Designing a nanobody against MazF

The starting design is a 118-residue nanobody with no reliably modelled way of sitting on its target, the mRNA interferase MazF from Pseudomonadota. All structures and binding effects described here are computed, and none has been measured.

Target sequence: MALLYQPRPGEVVMCDFQGYVAPEMIKRRPVVVLARNRRNRQLVTVVPLSTTAPNPLEAYHHQLAQSPLPNAQGIACWAKCDMVATVSLARLDRCKAGRGKYVAPMLPTPDLASIRAGVAIALGVP

Starting nanobody: QVQLVQSGGGLVQAGGSLRLSCAASVRIDDLDFMGWYRQAPGKQRELVADISWWGGTNYADSGKGRFTISRDNAKNTVYLQMNRLKPEDTAVYYCHAEDYFKGKSEAWGQGTQVTVSS

Folding the sequences together gives this model.
Amino acid sequence: MALLYQPRPGEVVMCDFQGYVAPEMIKRRPVVVLARNRRNRQLVTVVPLSTTAPNPLEAYHHQLAQSPLPNAQGIACWAKCDMVATVSLARLDRCKAGRGKYVAPMLPTPDLASIRAGVAIALGVP
Amino acid sequence: QVQLVQSGGGLVQAGGSLRLSCAASVRIDDLDFMGWYRQAPGKQRELVADISWWGGTNYADSGKGRFTISRDNAKNTVYLQMNRLKPEDTAVYYCHAEDYFKGKSEAWGQGTQVTVSS
Repeated sequence: MALLYQPRPGEVVMCDFQGYVAPEMIKRRPVVVLARNRRNRQLVTVVPLSTTAPNPLEAYHHQLAQSPLPNAQGIACWAKCDMVATVSLARLDRCKAGRGKYVAPMLPTPDLASIRAGVAIALGVP
Repeated sequence: QVQLVQSGGGLVQAGGSLRLSCAASVRIDDLDFMGWYRQAPGKQRELVADISWWGGTNYADSGKGRFTISRDNAKNTVYLQMNRLKPEDTAVYYCHAEDYFKGKSEAWGQGTQVTVSS
């Protein structure tokens, strides 16, 4: 199911990466929106989130202050900033929080800023 | 197709504990949710608890505080720990999964009887 709206920077949504090739993201994973595409309203740039701690931990990984995922209090969550991607809204859906409950949580501003910094590191920019 | 194989269950005295297990034929981090439903005689199947691949849990009020759902990704298995069991927990318990491989289809386990004697 595709989103009916272009999500804002900081929104956390589910992204279906079907059709990608391993070791890319190839499964449905939560992502945080970093940027809307100015010229194409059907595109956004995202960073995937993971509950698995990166090993080794790199400078472009960021552990969120707390997980934005539904019902995930106490579960650690990392942004994999090196896996930044531009995707279609057709791949996106809100996070299922329970039967009939769908949400798109918003990350706190400090976490979003840290993720953007992580992407800059992954891309080799100061 | 996802296959779910349940184990555990049986007869237990009120106040006792049981642990149900459900092994999946695929990696459970590929499934949106796994969980447990139950059906008592003459009643509709109802959710007991579920857990997402990211570890988020939901519990029905009837078992909240007494039941704990957990997952072991290495064994592709989800567990339901049921403590302080009551006769009203008597039901057939079914493992359930939402599955990516068949267009967001679902799969069910074979069912296991849990009987709680007073």

Numbering is sequential along each chain and follows no antibody scheme. Every swap is in the binder, and each variant is built from and compared with the baseline, the best design so far.

1. Does Tyr100Phe reduce how well the binder holds the target? Prediction: no, the modelled hold is about the same. The swap removes a hydroxyl from CDR3 and keeps the ring. Neither version has a dependable placement, so there are no contacts to compare. The starting design stays the baseline.

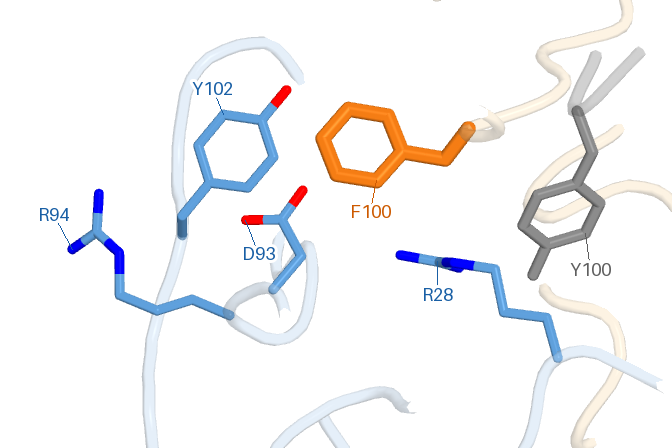
Tyr100Phe near target Arg28, Asp93, Arg94 and Tyr102, with the old binder laid onto the new pose; in close-ups the old side chain is gray, the new one orange and target residues blue. Only one of the repeated predictions is pictured each time, with dashes for its possible hydrogen bonds; the text goes by what most predictions agree on, which may be fewer bonds.

2. With Gly56Val, is binding tightened or loosened? Prediction: loosened, by the look of the model. A branched side chain could restrict a CDR2 turn that glycine allows, but neither design docks convincingly, so contacts offer no explanation. Gly56 stays.

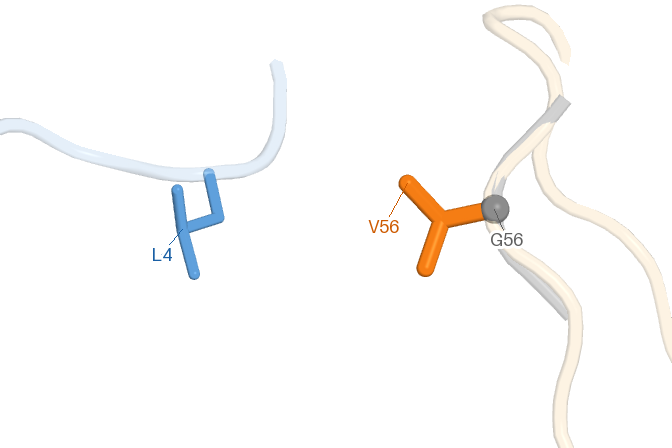
Gly56Val near target Leu4, with the old binder laid onto the new pose.

3. Is the Asp32Tyr version a better binder than the baseline? Prediction: yes, it is expected to bind better. A well-defined complex emerges, in which this CDR1 tyrosine lies against MazF Lys96 and hydrogen-bonds to its backbone. The ring probably offers the hydrocarbon part of the lysine a surface that the short aspartate cannot. This variant becomes the baseline.

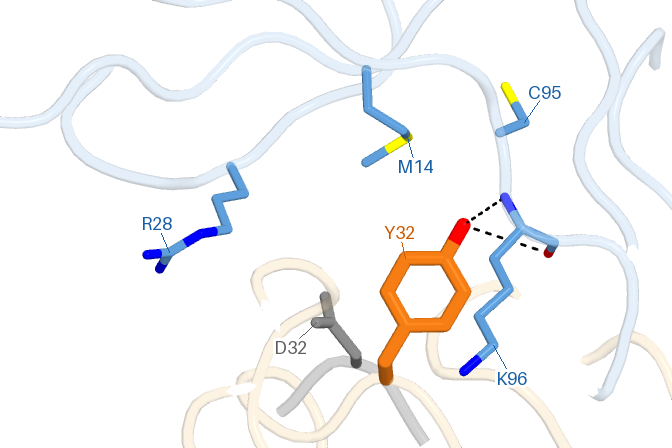
Asp32Tyr with target Met14, Arg28, Cys95 and Lys96.

4. If we bring in Asn58Gln/Phe101Asp, does the binder hold on any differently? Prediction: not really, the computed hold is much as before. In CDR2, Asn58 grazes MazF Asn71, and Gln58 grazes that residue and Ala97. In CDR3, Phe101 rests on target Met14 and Arg28, whereas Asp101 forms a salt bridge with Arg28. Binder Phe33 also gains contact with target Ala97. These gains may simply offset the lost ring. Neither swap is kept.

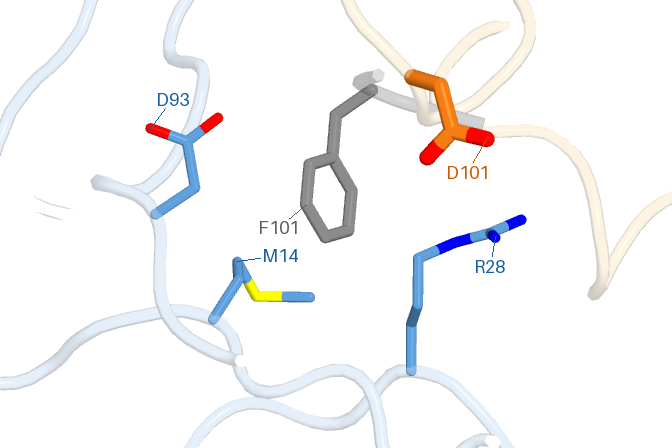
Phe101Asp with target Met14, Arg28 and Asp93.

5. Does Trp54Tyr weaken the binder's hold? Prediction: no, the modelled hold becomes firmer. Both CDR2 rings sit against MazF Leu69 and Pro70 and hydrogen-bond to the Pro70 backbone, but tyrosine also reaches Ala72. Elsewhere, binder Lys104 gains a salt bridge with target Asp93 and contact with target Tyr102. The smaller ring seems to fit this target loop better, and it joins the baseline.

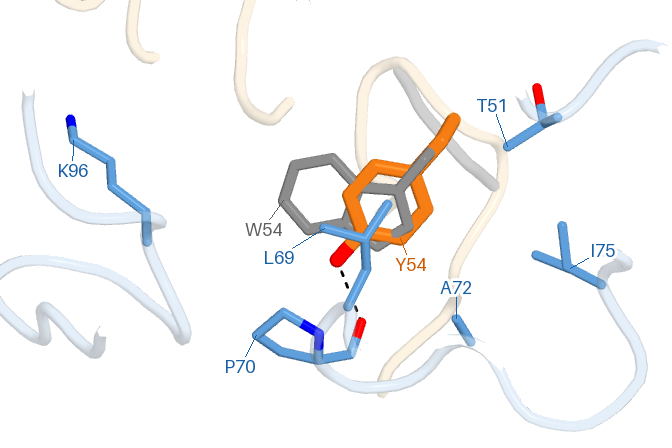
Trp54Tyr with target Thr51, Leu69, Pro70, Ala72, Ile75 and Lys96.

6. Does Asp30Phe tighten or loosen binding? Prediction: it loosens it greatly, and the model no longer settles on a placement. In CDR1, Asp30 hydrogen-bonds through its own backbone to MazF Arg28. Phenylalanine has the same backbone, so the trouble may be its bulk or the loss of negative charge beside a basic patch. Asp30 stays.

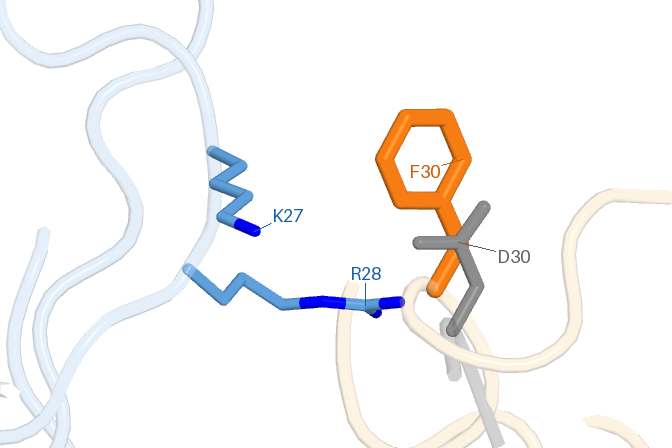
Asp30Phe with target Lys27 and Arg28.

7. Does Tyr54Asn make a better binder than the baseline? Prediction: no, a far poorer one, with no trustworthy docking. Asparagine can donate a hydrogen bond, but it is probably too short and polar to replace the ring against MazF Leu69, Pro70 and Ala72. The swap is dropped.

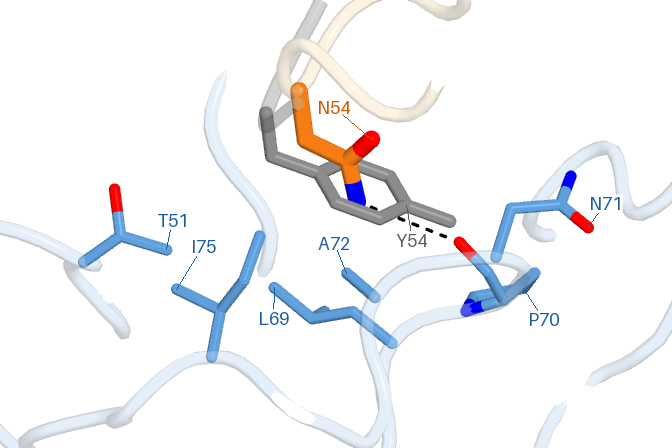
Tyr54Asn with target Thr51, Leu69, Pro70, Asn71, Ala72 and Ile75.

8. With Phe33Asp/Phe101His, does the hold change? Prediction: yes, the modelled binder loses some hold. In CDR1, Phe33 covers MazF Lys96, Ala97 and Gly98, while Asp33 only forms a salt bridge with Lys96. Phe101 touches target Met14, Asp16, Arg28 and Asp93, while His101 finds no lasting partner. Binder Leu31 gains contact with Arg28, but Asp30 and Tyr32 lose their hydrogen bonds, and Tyr32 leaves Met14. Either swap could be responsible, and both are discarded.

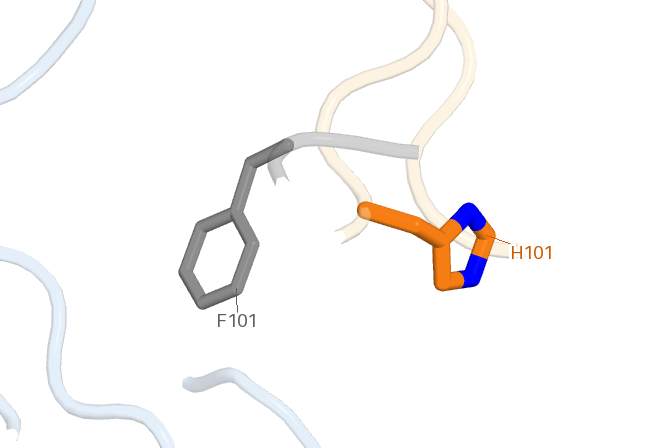
Phe101His, with the old binder laid onto the new pose and no target residue close enough to draw.

9. Does Tyr54Trp/Tyr100Phe reduce the binder's hold? Prediction: yes, the computed hold is reduced. Tyr100 only skims MazF Arg28, whereas Phe100 settles against it and Met14. However, Trp54 gives up target Ala72, binder Lys104 loses target Asp93 and Tyr102, and Asp30 loses its bond to Arg28. Much of this reverses variant 5, which points to the tryptophan, though Phe100 may contribute. Both tyrosines stay.

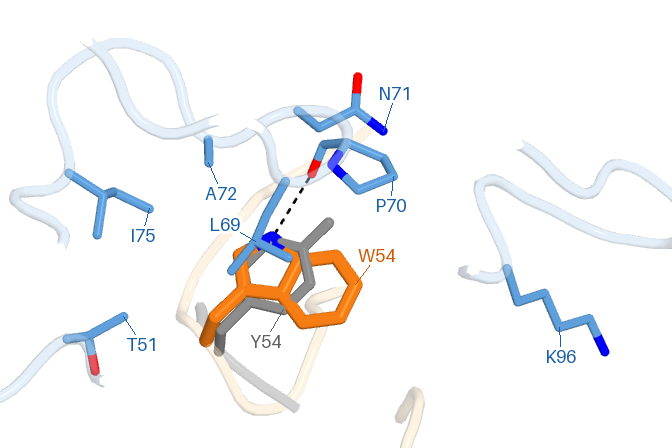
Tyr54Trp with target Thr51, Leu69, Pro70, Asn71, Ala72, Ile75 and Lys96.

10. With Asp30Arg/Tyr32Arg, is binding tighter or looser? Prediction: much looser, and the placement becomes uncertain. In the baseline, Asp30 bonds to MazF Arg28, while Tyr32 lies on Met14 and Lys96 and bonds to the Lys96 backbone. Adding positive charges to CDR1 plausibly repels this basic surface, although the effects of the two swaps cannot be separated. Neither is kept.

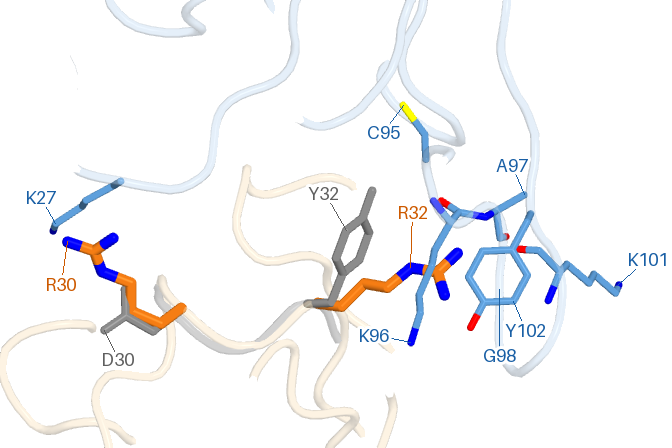
Asp30Arg/Tyr32Arg laid onto the earlier design's pose, with target Lys27, Cys95, Lys96, Ala97, Gly98, Lys101 and Tyr102.

11. Is the Tyr54Leu version a better binder? Prediction: no, it is expected to bind far more poorly, and it lacks a reliable pose. Leucine is hydrophobic, but has neither a flat ring nor a polar group to offer the MazF Pro70 backbone. Hydrophobicity alone appears insufficient here, and the baseline stands.

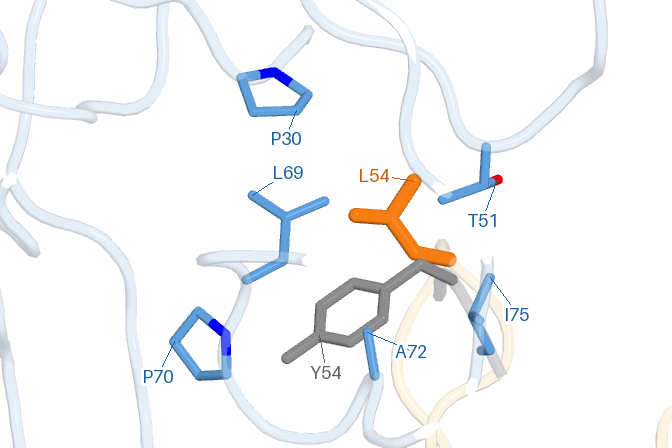
Tyr54Leu with target Pro30, Thr51, Leu69, Pro70, Ala72 and Ile75.

12. If we swap in Tyr54Gln, does the binder hold on differently? Prediction: yes, it loses much of its modelled hold, along with any clear placement. Glutamine reaches farther than asparagine and can still donate a hydrogen bond, yet it fares similarly. Since only tyrosine and tryptophan maintain the pose, the MazF loop around Pro70 seems to need an aromatic ring. Tyr54 stays.

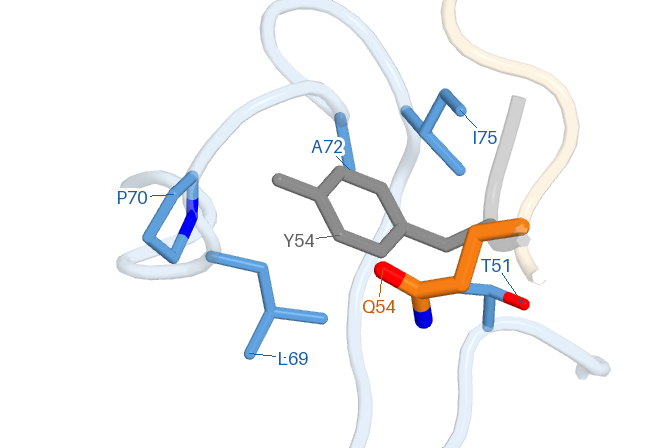
Tyr54Gln with target Thr51, Leu69, Pro70, Ala72 and Ile75.

13. Does Tyr100Arg/Phe101Gln lessen the binder's hold? Prediction: no, the computed hold grows firmer. Where Tyr100 only brushes MazF Arg28, Arg100 lies on Met14 and hydrogen-bonds with Arg28, using backbone atoms on both sides. Gln101 gives up the phenylalanine's contacts with target Met14, Asp16 and Asp93, but rests against Lys27 and Arg28 and bonds to the Arg28 backbone. Binder Tyr54 gains target Thr51, while Asp30 loses its bond to Arg28 and Lys104 leaves target Tyr102. The new hydrogen bonds probably anchor CDR3 to this strand, but neither swap can be credited alone. Both enter the baseline.

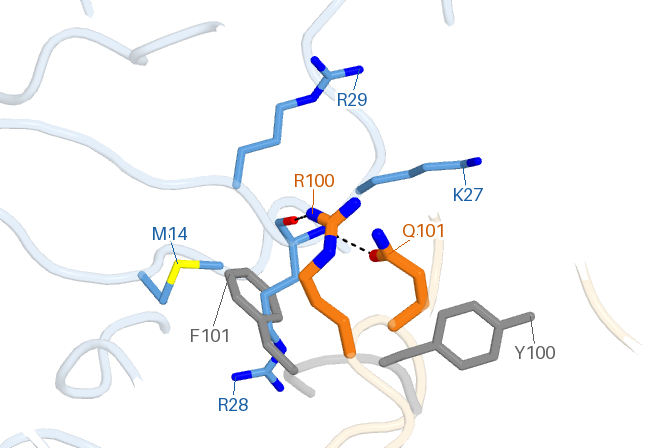
Tyr100Arg/Phe101Gln with target Met14, Lys27, Arg28 and Arg29, the old binder laid onto the new pose.

14. Is binding tightened or loosened by Asn58Asp? Prediction: sharply loosened, by the look of the model. Either residue makes only glancing contact with MazF Asn71, so the local contacts do not explain the drop. Farther away, binder Phe33 loses contact with target Ala97, Arg100 with Met14, and Gln101 no longer lies against Arg28. Asn58 is retained.

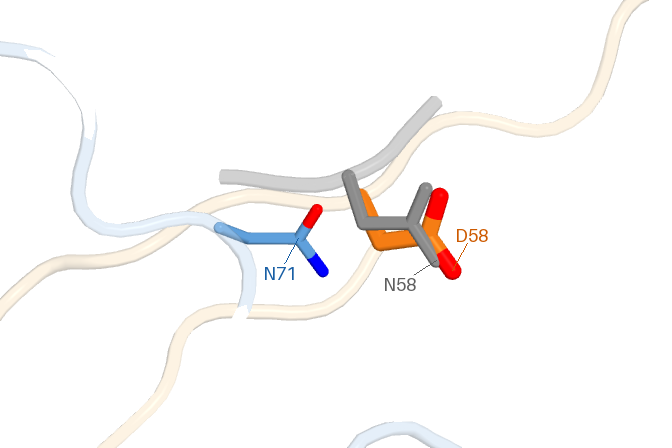
Asn58Asp with target Asn71.

15. Does the Phe33Val version bind better than the baseline? Prediction: no, it is expected to be far poorer. The phenylalanine spans MazF Lys96, Ala97 and Gly98, whereas valine keeps no stable contact, presumably for lack of reach. Binder Gln101 also stops resting against target Lys27 and Arg28. The swap is dropped.

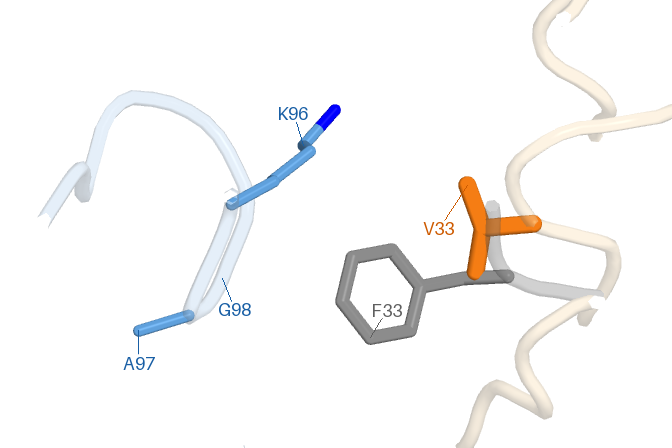
Phe33Val with target Lys96, Ala97 and Gly98.

16. Does Phe33Asn change how the binder holds on? Prediction: yes, the modelled hold is far weaker. Asparagine leaves only a light touch on MazF Lys96. Binder Tyr32 stops lying against target Met14 and Lys96, and binder Trp53 leaves Met14, although Gln101 gains a hydrogen bond to target Asp16. Together with the valine result, this suggests that the large ring also steadies other parts of the interface. Phe33 stays.

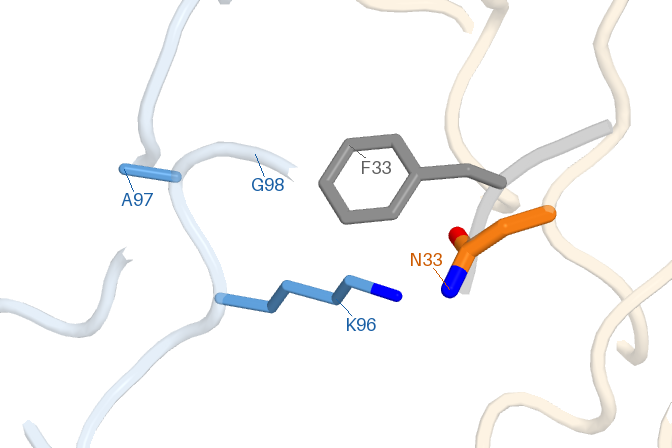
Phe33Asn with target Lys96, Ala97 and Gly98.

17. Does Ser52Met reduce the binder's hold? Prediction: no, the computed hold becomes firmer. In CDR2, serine has no consistent target contact, and methionine just reaches MazF Pro70 and Lys96. Binder Phe33 trades target Ala97 for Arg99, which framework Trp108 now meets too. Since methionine's own contacts are slight, the benefit may come from a small adjustment in how the binder sits. This variant becomes the baseline.

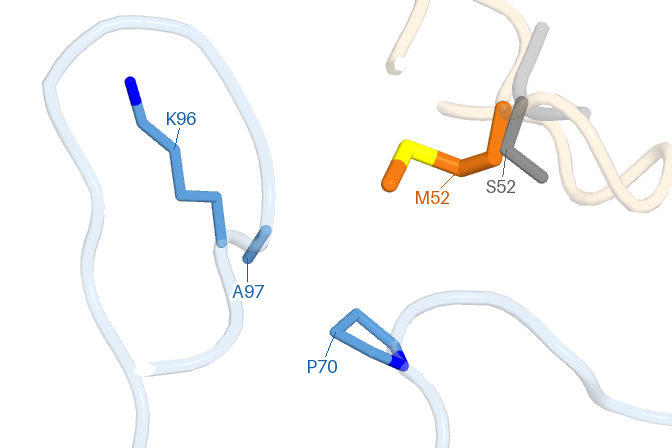
Ser52Met with target Pro70, Lys96 and Ala97.

18. With Asp30Asn, is binding tightened or loosened? Prediction: loosened, it appears. Asp30 forms a salt bridge with MazF Lys27 in this baseline, and the neutral asparagine makes only a hydrogen bond. The pose shifts: binder Phe33 loses target Gly98 and Arg99, and binder His96 loses Arg99. Binder Tyr37 and Leu47 make new contacts with Arg99, and Tyr32 meets target Arg28. The negative charge seems to help position the binder, so Asp30 stays.

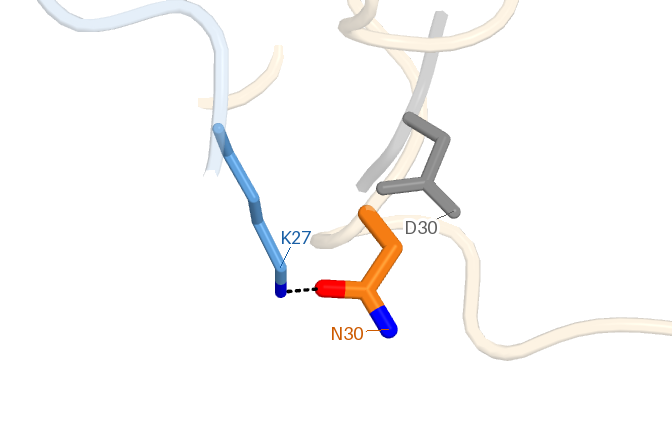
Asp30Asn with target Lys27.

The best design overall is variant 17, carrying Asp32Tyr/Ser52Met/Trp54Tyr/Tyr100Arg/Phe101Gln. It is predicted to bind far better than the start, through a confidently modelled interface.

Final nanobody: QVQLVQSGGGLVQAGGSLRLSCAASVRIDDLYFMGWYRQAPGKQRELVADIMWYGGTNYADSGKGRFTISRDNAKNTVYLQMNRLKPEDTAVYYCHAEDRQKGKSEAWGQGTQVTVSS

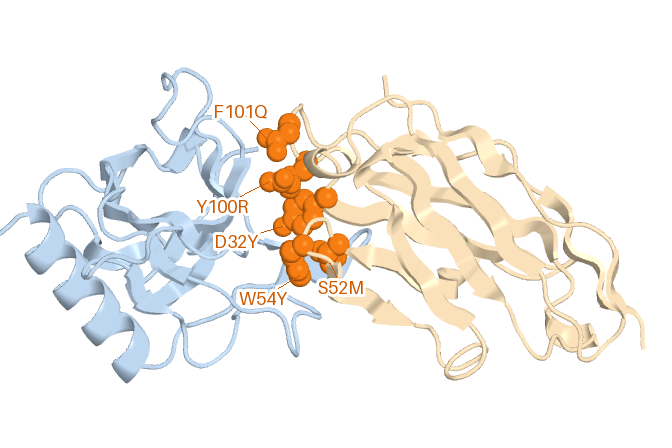
The whole final complex, with the target pale blue, the binder pale orange and side chains that differ from the start as orange spheres.

Against MazF, the predictions favor aromatic rings at the heart of the interface. Binder Tyr32 lies on target Met14 and Lys96, Phe33 on Lys96, Gly98 and Arg99, and Trp53 on Met14 and Pro30. Binder position 54 needs a ring for target Thr51 and the Leu69 to Ala72 loop, preferably tyrosine, which also bonds to the Pro70 backbone. Nearby, methionine is favored over serine at binder position 52.

The predictions also favor polar partners around those rings. The binder's Arg100 and Gln101, tested only as a pair, bond to the target Arg28 backbone. Binder Asp30 forms a salt bridge with target Lys27, as do Glu98 with Lys96, Glu106 with Arg99 and Lys104 with Asp93. Binder Tyr37, His96 and Trp108 flank target Arg99. Of the residues in these salt bridges and flanking contacts, only Asp30 is probed by a swap.

The models argue against smaller, non-aromatic side chains at binder positions 33 and 54, removing the negative charge at 30, and arginines at 30 and 32 together. Aspartate at 58 is also disfavored, as is valine at 56, though the latter is tried only before a reliable pose emerges.